The starting design was a nanobody (VHH) of 123 residues, modelled with its third complementarity-determining region (CDR3) lying across the strands of a CSD domain-containing protein. Every structure and binding outcome described here came from computation, and none was measured.

Target sequence: MSLVTDDPARAGADRAHAFRLIHGTREEQMAQSGTVKFFNEDKGFGFITPDDGGKDVFVHISAVQSSGLPGLQDGQKVRFDTEPDKRGKGPKAVNLQIG

Starting nanobody: EVQLVESGGGLVKPGGSLRLSCAASGFTFGSYGMAWFRQAPGKEREFVSAINSGGSTDYARSVKGRFTISRDNAKNSLYLQMNSLRAEDTAVYYCAAARRDYTYYDEIIFDYWGQGTLVTVSS

The two are predicted to dock like this:
Amino acid sequence: MSLVTDDPARAGADRAHAFRLIHGTREEQMAQSGTVKFFNEDKGFGFITPDDGGKDVFVHISAVQSSGLPGLQDGQKVRFDTEPDKRGKGPKAVNLQIG
Amino acid sequence: EVQLVESGGGLVKPGGSLRLSCAASGFTFGSYGMAWFRQAPGKEREFVSAINSGGSTDYARSVKGRFTISRDNAKNSLYLQMNSLRAEDTAVYYCAAARRDYTYYDEIIFDYWGQGTLVTVSS
């Protein structure tokens, strides 16, 4: 994107990737996008279907709250990162954003 | 009434083998995802292995290559073959069932649980 080009890179070595540090949009920092398949507020978990057709990704309400969201709704479009669980339970969604 | 009844636990020496069974009743067994969990004294219950309704399997890193999960939908039974047993495998092993096939095996996703069967690995 032309707006993310960092002019300091033109003074010497090009800093063409500077937007990856600070000025990438929040969408550009997310590894994936998808649609909330369901979210069970009573049990505190749900699953997201990735737009790329991969396996559904688990999301716990604690990750939703840590992302500054009050909850998720079925069918809601989201962007998120996926991280492996320390105990081998499977990949899980973190850093969620609506949209 | 849903029941999951584990059996096959016992005392075994390190390097030995043991086969656990879980007899299921009260639900359509073939449509459920199934899993084994275990809890050692003083520790949290942890995931061991899962098998989905289509037969696809997953394993905790600590047991992969040594344990084999399987199911027999005609007998409403879940199995865990445990080979090359180690002292750290000592635990109560639990059978669990979930209404959907999931890719993340936290206790929270499982609707039904058995009472557990004790496996002790000791010299």
């Amino acid at each position: 994107m032309s707006l993310v080009t960092d002019d300091p890179a033109r003074a010497g070595a090009d800093r063409a990737h500077a937007f990856r540090l600070i000025h990438g949009t929040r969408e550009e920092q997310m590894a994936q996008s998808g649609t909330v398949k369901f979210f069970n507020e009573d049990k505190g978990f749900g699953f997201i279907t990735p737009d790329d057709g991969g396996k559904d990704v688990f999301v716990h309400i604690s990750a939703v709250q840590s992302s500054g969201l009050p909850g998720l709704q079925d069918g809601q479009k989201v962007r998120f990162d996926t991280e492996p669980d320390k105990r081998g339970k499977g990949p899980k969604a973190v850093n969620l954003q609506i949209g | 009434e849903v029941q999951l009844v584990e059996s096959g636990g016992g005392l075994v020496k390190p390097g030995g083998s043991l086969r656990l069974s879980c007899a299921a009743s009260g639900f359509t067994f073939g449509s459920y995802g199934m899993a084994w969990f275990r809890q050692a004294p003083g520790k949290e219950r942890e995931f061991v292995s899962a098998i989905n309704s289509g037969g696809s399997t997953d394993y905790a890193r600590s047991v992969k290559g040594r344990f084999t999960i399987s199911r027999d939908n005609a007998k409403n039974s879940l199995y865990l073959q445990m080979n090359s047993l180690r002292a750290e495998d000592t635990a109560v092993y639990y059978c669990a069932a979930a209404r959907r096939d999931y890719t993340y095996y936290d206790e929270i996703i499982f609707d039904y649980w058995g009472q557990g069967t004790l496996v002790t690995v000791s010299s």

Residues are numbered sequentially along each chain, rather than by an antibody scheme. The target presented an aromatic patch of Phe38, Phe45, Phe47 and Phe58, which was covered by binder Arg100, Tyr102, Tyr104, Ile108 and Ile109. Around it, binder Glu44, Asp106 and Asp111 formed salt bridges with target Arg87, Lys89 and Lys43, respectively. Each mutant was made from the working design, the best one found up to that point.

The combination of R100Y and Y104F was predicted to strengthen binding. Binder Tyr100 rested on target Phe38 as the arginine had, now pairing one aromatic ring with another. Binder Phe104 stayed against target Phe47, Phe58 and the loop around Gly90, but lost the hydrogen bond to Asp85 and the contact with Lys92. Either mutation could have supplied the gain, and both were carried forward.

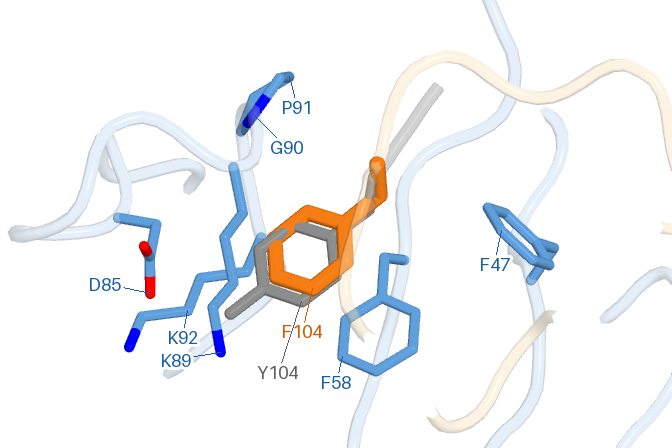
Y104F beside target Phe47, Phe58 and Asp85, with the old side chain in gray, the new one in orange and target residues in blue. These views use one predicted model apiece and draw its polar contacts as dashes; a bond that most other predictions lack is treated as absent in the text.

Y100R with Y102N was predicted to weaken binding and was not kept. The two binder tyrosines had both touched target Phe38, and Tyr102 also reached Phe47. The mutant could not be placed reliably, so the loss of aromatic cover was only a possible explanation.

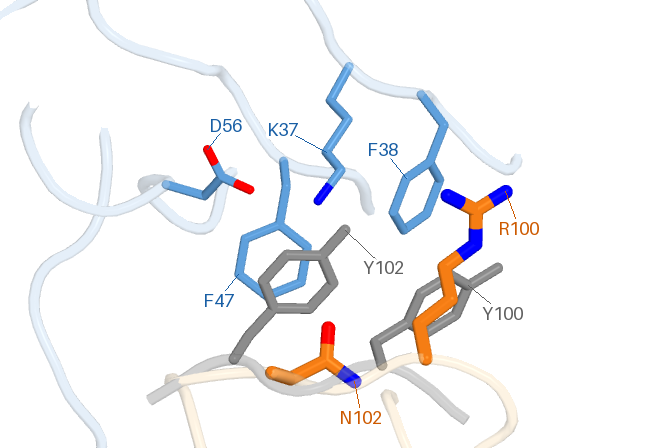
Y102N and Y100R near target Lys37, Phe38, Phe47 and Asp56.

Y102L and D106E together lowered the predicted affinity, leaving the working design unchanged. Binder Leu102 found no lasting contact where tyrosine had met target Phe38 and Phe47. The longer Glu106 kept the salt bridge to target Lys89 and added one to Arg87, but binder Glu44 lost its own bridge to that arginine. Trading bridges may have done little to offset the lost packing.

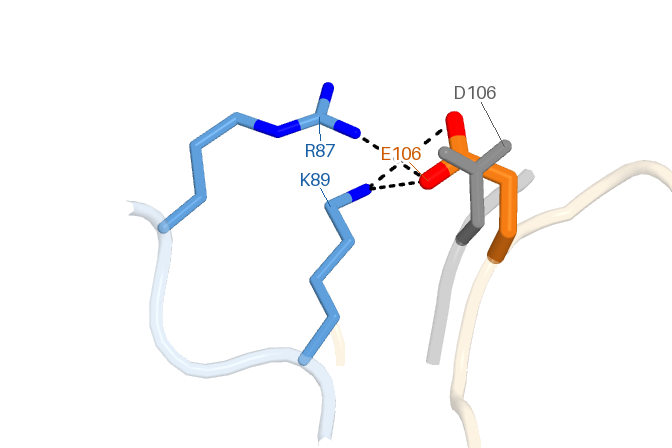
D106E beside target Arg87 and Lys89.

With F104Y and F110Y, binding was predicted to strengthen, and both entered the working design. The restored binder Tyr104 sat differently than at the start, hydrogen bonding to the backbone of target Gly90 and Pro91, while Tyr110 only grazed target Lys43. Binder Tyr102 gained a hydrogen bond to target Asp56, and binder Tyr105 exchanged its backbone hydrogen bond for packing against target Lys89 and Gly90. The salt bridges of binder Glu44 and Asp106 disappeared, which suggested that they were dispensable.

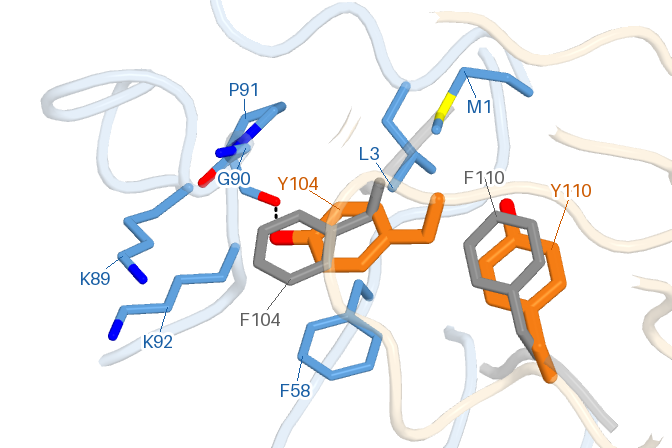
F104Y and F110Y with target residues including Phe58, Lys89, Gly90 and Pro91.

The mutant carrying Y102D and Y110W was predicted to bind far more weakly and was discarded. No dependable pose emerged. An aspartate at binder position 102 would remove the ring from target Phe38 and Phe47 and bring a negative charge near Asp56, although the bulkier Trp110 may also have contributed.

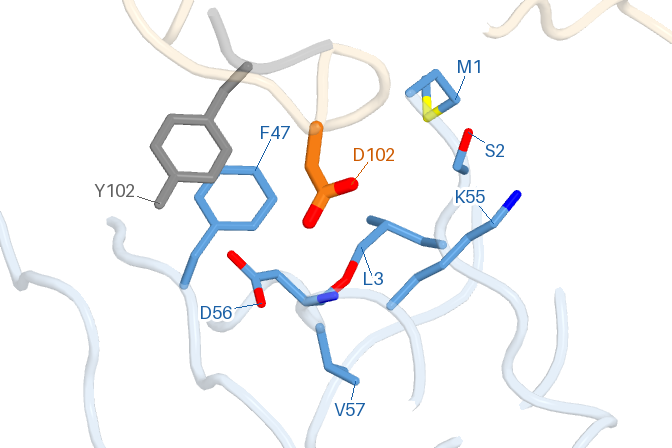
Y102D laid onto the earlier design's pose, near target Phe47, Lys55 and Asp56.

Y102H with I109T sharply weakened predicted binding and was dropped. Binder Ile109 had lain against target Phe45, Phe47 and Phe58, a surface probably ill suited to the smaller, more polar threonine. Histidine might also have failed to replace the contacts of Tyr102, but the pose was too uncertain to tell.

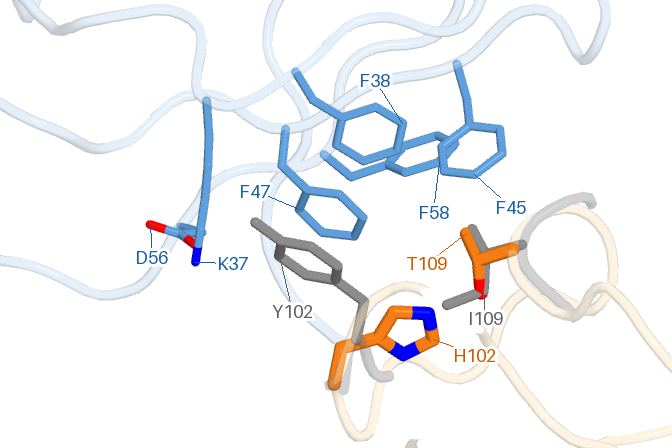
I109T and Y102H near target Phe38, Phe45, Phe47, Asp56 and Phe58.

For T103F and Y104T, the prediction was a large loss of binding, and neither was retained. Binder Thr103 had had no stable partner, whereas Tyr104 had spanned target Phe58, Gly90 and Pro91. Threonine was probably too short to do the same, though there was no reliable structure to confirm this.

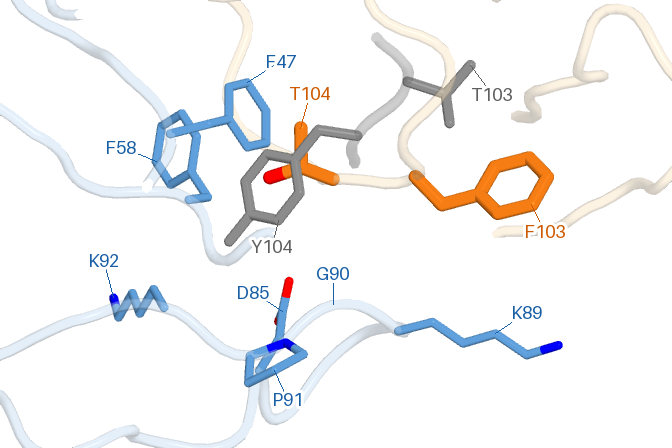
Y104T and T103F near target Phe47, Phe58, Gly90 and Pro91.

S56L and Y105S were predicted to weaken binding greatly and were set aside. Binder Ser56, in CDR2, had only brushed target Lys55, while Tyr105 had leaned on target Lys89 and Gly90. Losing that broad ring seemed the likelier cause, but the mutant's placement was unresolved.

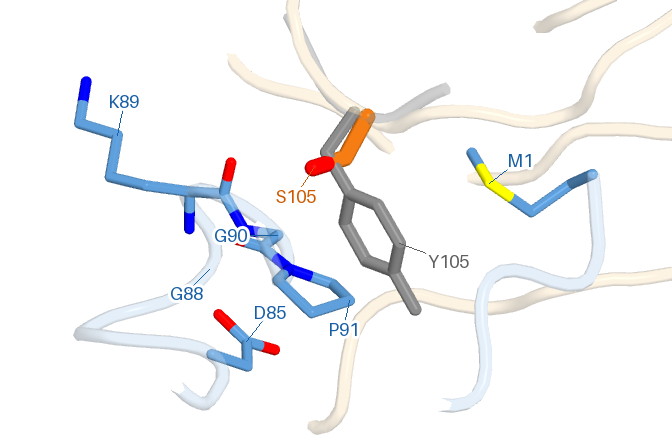
Y105S laid onto the earlier design's pose, beside target Gly88, Lys89 and Gly90.

Pairing Y32S with T103D gave much weaker predicted binding, so the working design stood. Binder position 32, in CDR1, made no consistent contact before or after. Asp103 gained a salt bridge to target Lys55, but the pose shifted, and binder Tyr102 and Tyr104 lost their hydrogen bonds to target Asp56, Gly90 and Pro91. The new charge pair apparently did not repay that disruption.

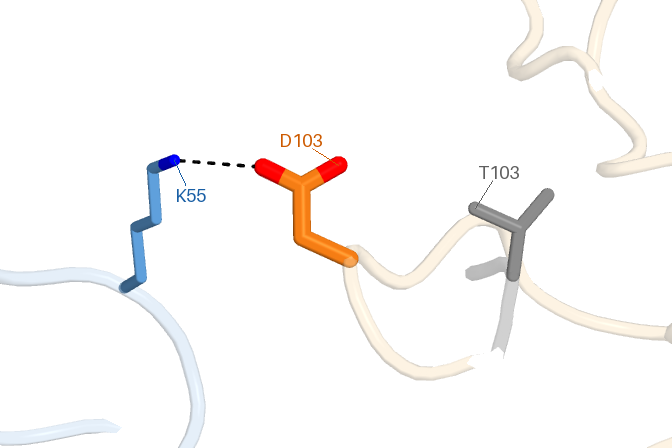
T103D beside target Lys55, with the old binder laid onto the new pose.

S56Q with Y104R was predicted to weaken binding severely and was rejected. Binder Gln56 lost the light touch on target Lys55, and Arg104 engaged target Gly88 and Lys89 in place of Phe58, Gly90 and Pro91. In the shifted pose, binder Asp106 regained its bridge to target Lys89 while binder Tyr105 came off that lysine. The result suggested that position 104 needed a ring against the aromatic patch.

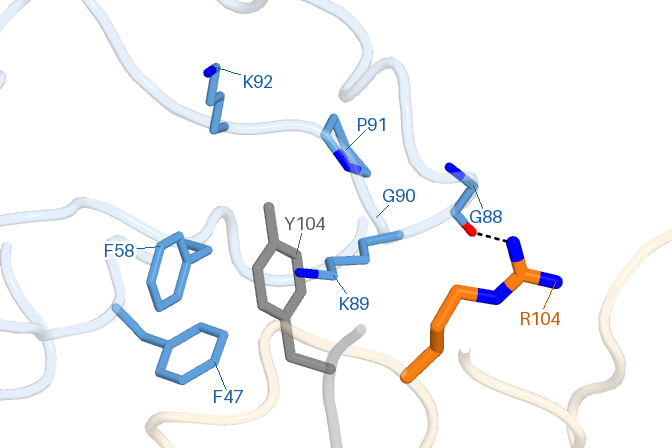
Y104R among target Phe58, Gly88, Lys89, Gly90 and Pro91.

Y32S combined with Y102N was predicted to strengthen binding, and this mutant became the working design. Binder Ser32 still had no regular partner. Asn102 gave up target Phe38 but stayed on Phe47 and hydrogen bonded to both Lys37 and Asp56. A neutral amide can accept a bond from lysine and donate one to aspartate, which may explain its fit. Both mutations had appeared earlier in losing mutants, suggesting that their companions, Y100R and T103D, or the surrounding sequence had mattered.

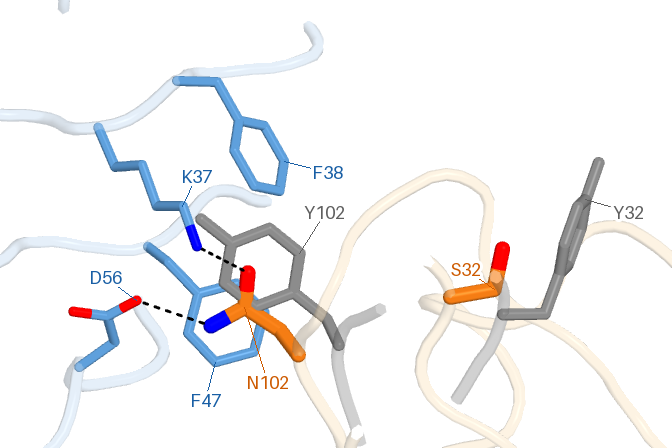
Y102N and Y32S with target Lys37, Phe38, Phe47 and Asp56.

D58S and D101N left predicted binding essentially unchanged and were not adopted. Binder Ser58 lost the aspartate's salt bridge to target Lys55, while Asn101 turned a faint contact with target Lys37 into a hydrogen bond. Binder Tyr104 also lost some hold on target Lys89 and Pro91. These gains and losses may have cancelled.

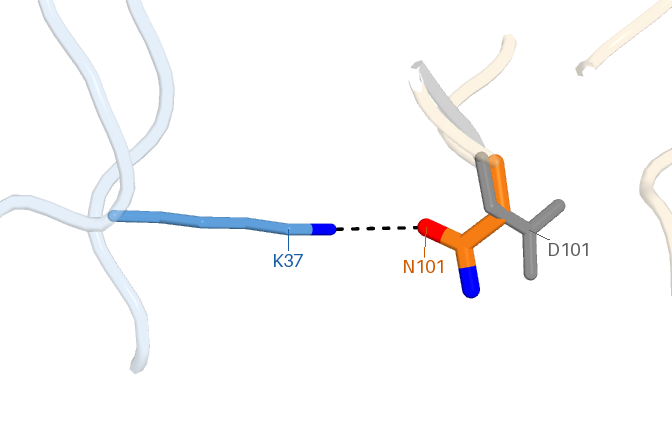
D101N beside target Lys37.

Under D58W and D111E, predicted binding weakened, and the mutant was passed over. Binder Trp58 merely skimmed target Pro8, and Glu111 scarcely reached target Lys43, so the salt bridges to Lys55 and Lys43 were both gone. The backbone hydrogen bond from binder Ile108 to target Lys43 went too. Keeping the charge at position 111 had not preserved the geometry.

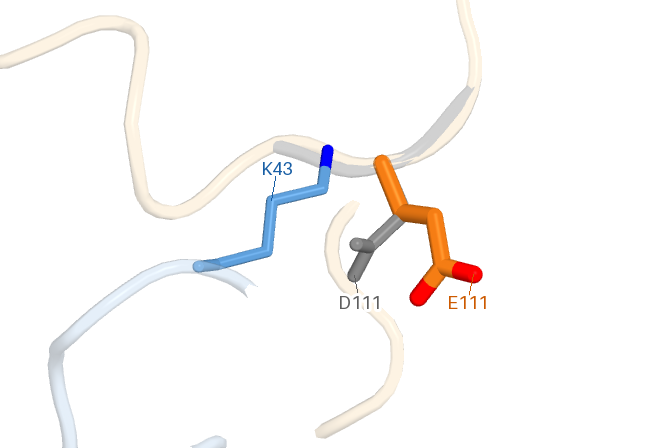
D111E beside target Lys43, with the old binder laid onto the new pose.

Y105S with I108V brought a steep fall in predicted affinity and was not carried forward. Binder Tyr105 had covered target Gly88 through Gly90, and Ile108 had fitted against target Phe45 and Phe58. Both replacements were smaller and presumably buried less surface, though no trustworthy pose was obtained.

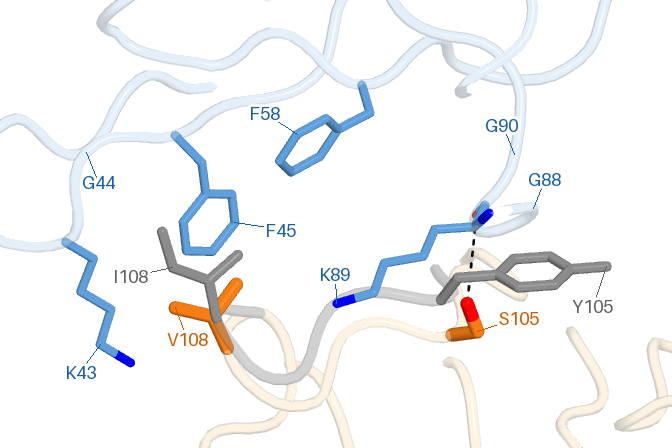
I108V and Y105S near target Phe45, Phe58, Lys89 and Gly90.

I108P and Y110I were predicted to weaken binding substantially, and both were discarded. The mutant had no well-defined placement. Proline constrains the main chain and lacks an amide hydrogen, so it could have disturbed both the packing of binder residue 108 and its backbone bond to target Lys43. The slight contact of binder Tyr110 revealed little about its share.

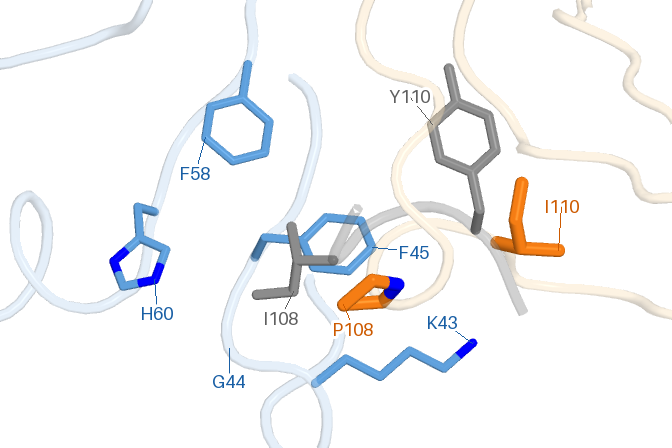
I108P and Y110I near target Lys43, Phe45, Phe58 and His60.

Introducing Y105D and I108E made predicted binding far weaker, and the working design was retained. Binder Asp105 still touched target Lys89 and formed hydrogen bonds with that loop, but Glu108 hardly met target Phe45, Phe58 and His60. Binder Tyr104 also let go of target Pro91. A carboxylate is costly to bury against phenylalanines, which plausibly contributed to the loss.

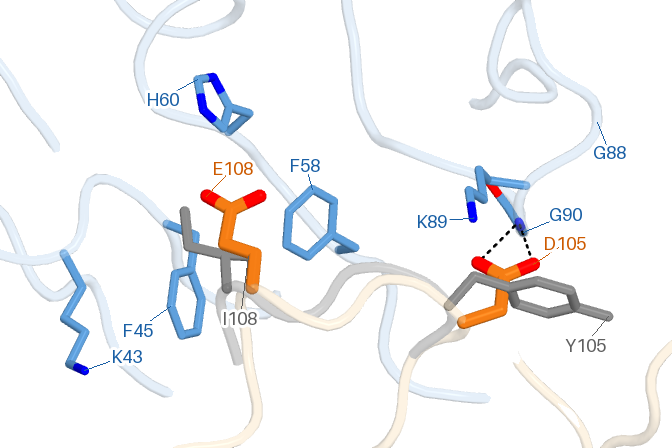
I108E and Y105D near target Phe45, Phe58, His60, Lys89 and Gly90.

Y104F together with Y110L was predicted to weaken binding greatly and was not kept. Phenylalanine lacks the hydroxyl of binder Tyr104, a residue that by then hydrogen bonded to the backbone of target Lys89, Gly90 and Pro91. Yet Y104F had earlier been part of an improvement, so either the hydroxyl had grown important in this setting or losing the ring at binder position 110 was costly. With the pose uncertain, the contacts could not decide.

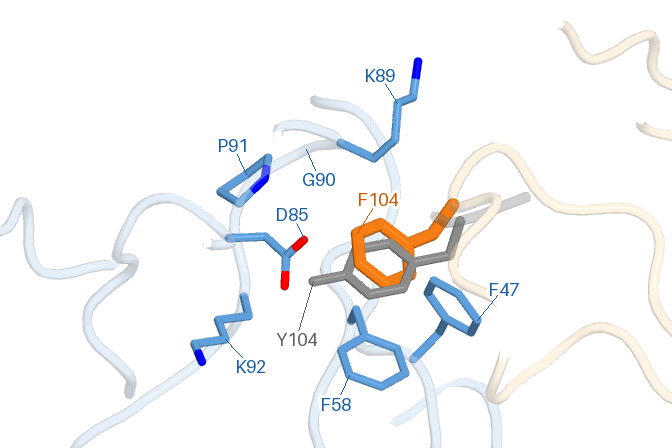
Y104F among target Phe47, Phe58, Lys89, Gly90 and Pro91.

Y100R and N102Y caused a large drop in predicted binding and were rejected. Binder Arg100 made no sustained contact where tyrosine had met target Phe38. Tyr102 lay against target Lys37, Phe38 and Phe47 but lacked the asparagine's hydrogen bonds. Returning to Arg100 had now accompanied a loss with either asparagine or tyrosine at position 102, supporting a preference for Tyr100.

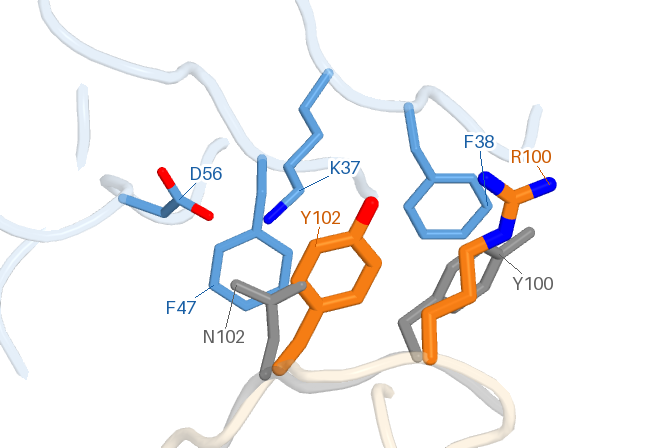
N102Y and Y100R near target Lys37, Phe38, Phe47 and Asp56.

The best design overall was therefore the one reached with Y32S and Y102N, which differed from the start by Y32S, R100Y, Y102N and F110Y. It was predicted to bind far more strongly than the starting nanobody, although its interface was modelled with only moderate confidence.

Final nanobody: EVQLVESGGGLVKPGGSLRLSCAASGFTFGSSGMAWFRQAPGKEREFVSAINSGGSTDYARSVKGRFTISRDNAKNSLYLQMNSLRAEDTAVYYCAAARYDNTYYDEIIYDYWGQGTLVTVSS

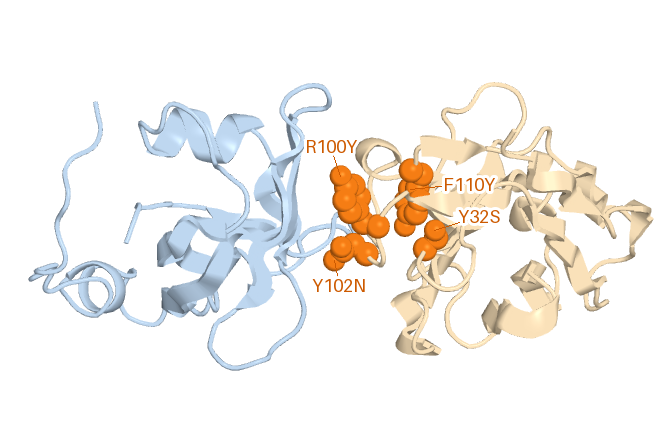
The whole final complex, with the target in pale blue, the binder in pale orange and side chains that differ from the start as orange spheres.

Because mutations came in pairs, the preferences of single positions remained inferences. The predictions favored a CDR3 that covered the target's phenylalanines with uncharged side chains: Tyr100 on target Phe38, and Ile108 and Ile109 on target Phe45 and Phe58. They also favored Tyr104 linking target Phe58 to the backbone around Gly90, Tyr105 lying along that loop, and the neutral amide of Asn102 between target Lys37 and Asp56. At the rim, binder Asp58 and Asp111 paired with target Lys55 and Lys43, though the former bridge appeared replaceable. Contacts did not explain any benefit from binder Ser32 or Tyr110. The predictions disfavored arginine at binder position 100, nonaromatic residues at 104 or 105, smaller or polar residues at 108 or 109, and new salt bridges gained at the expense of central packing and hydrogen bonds.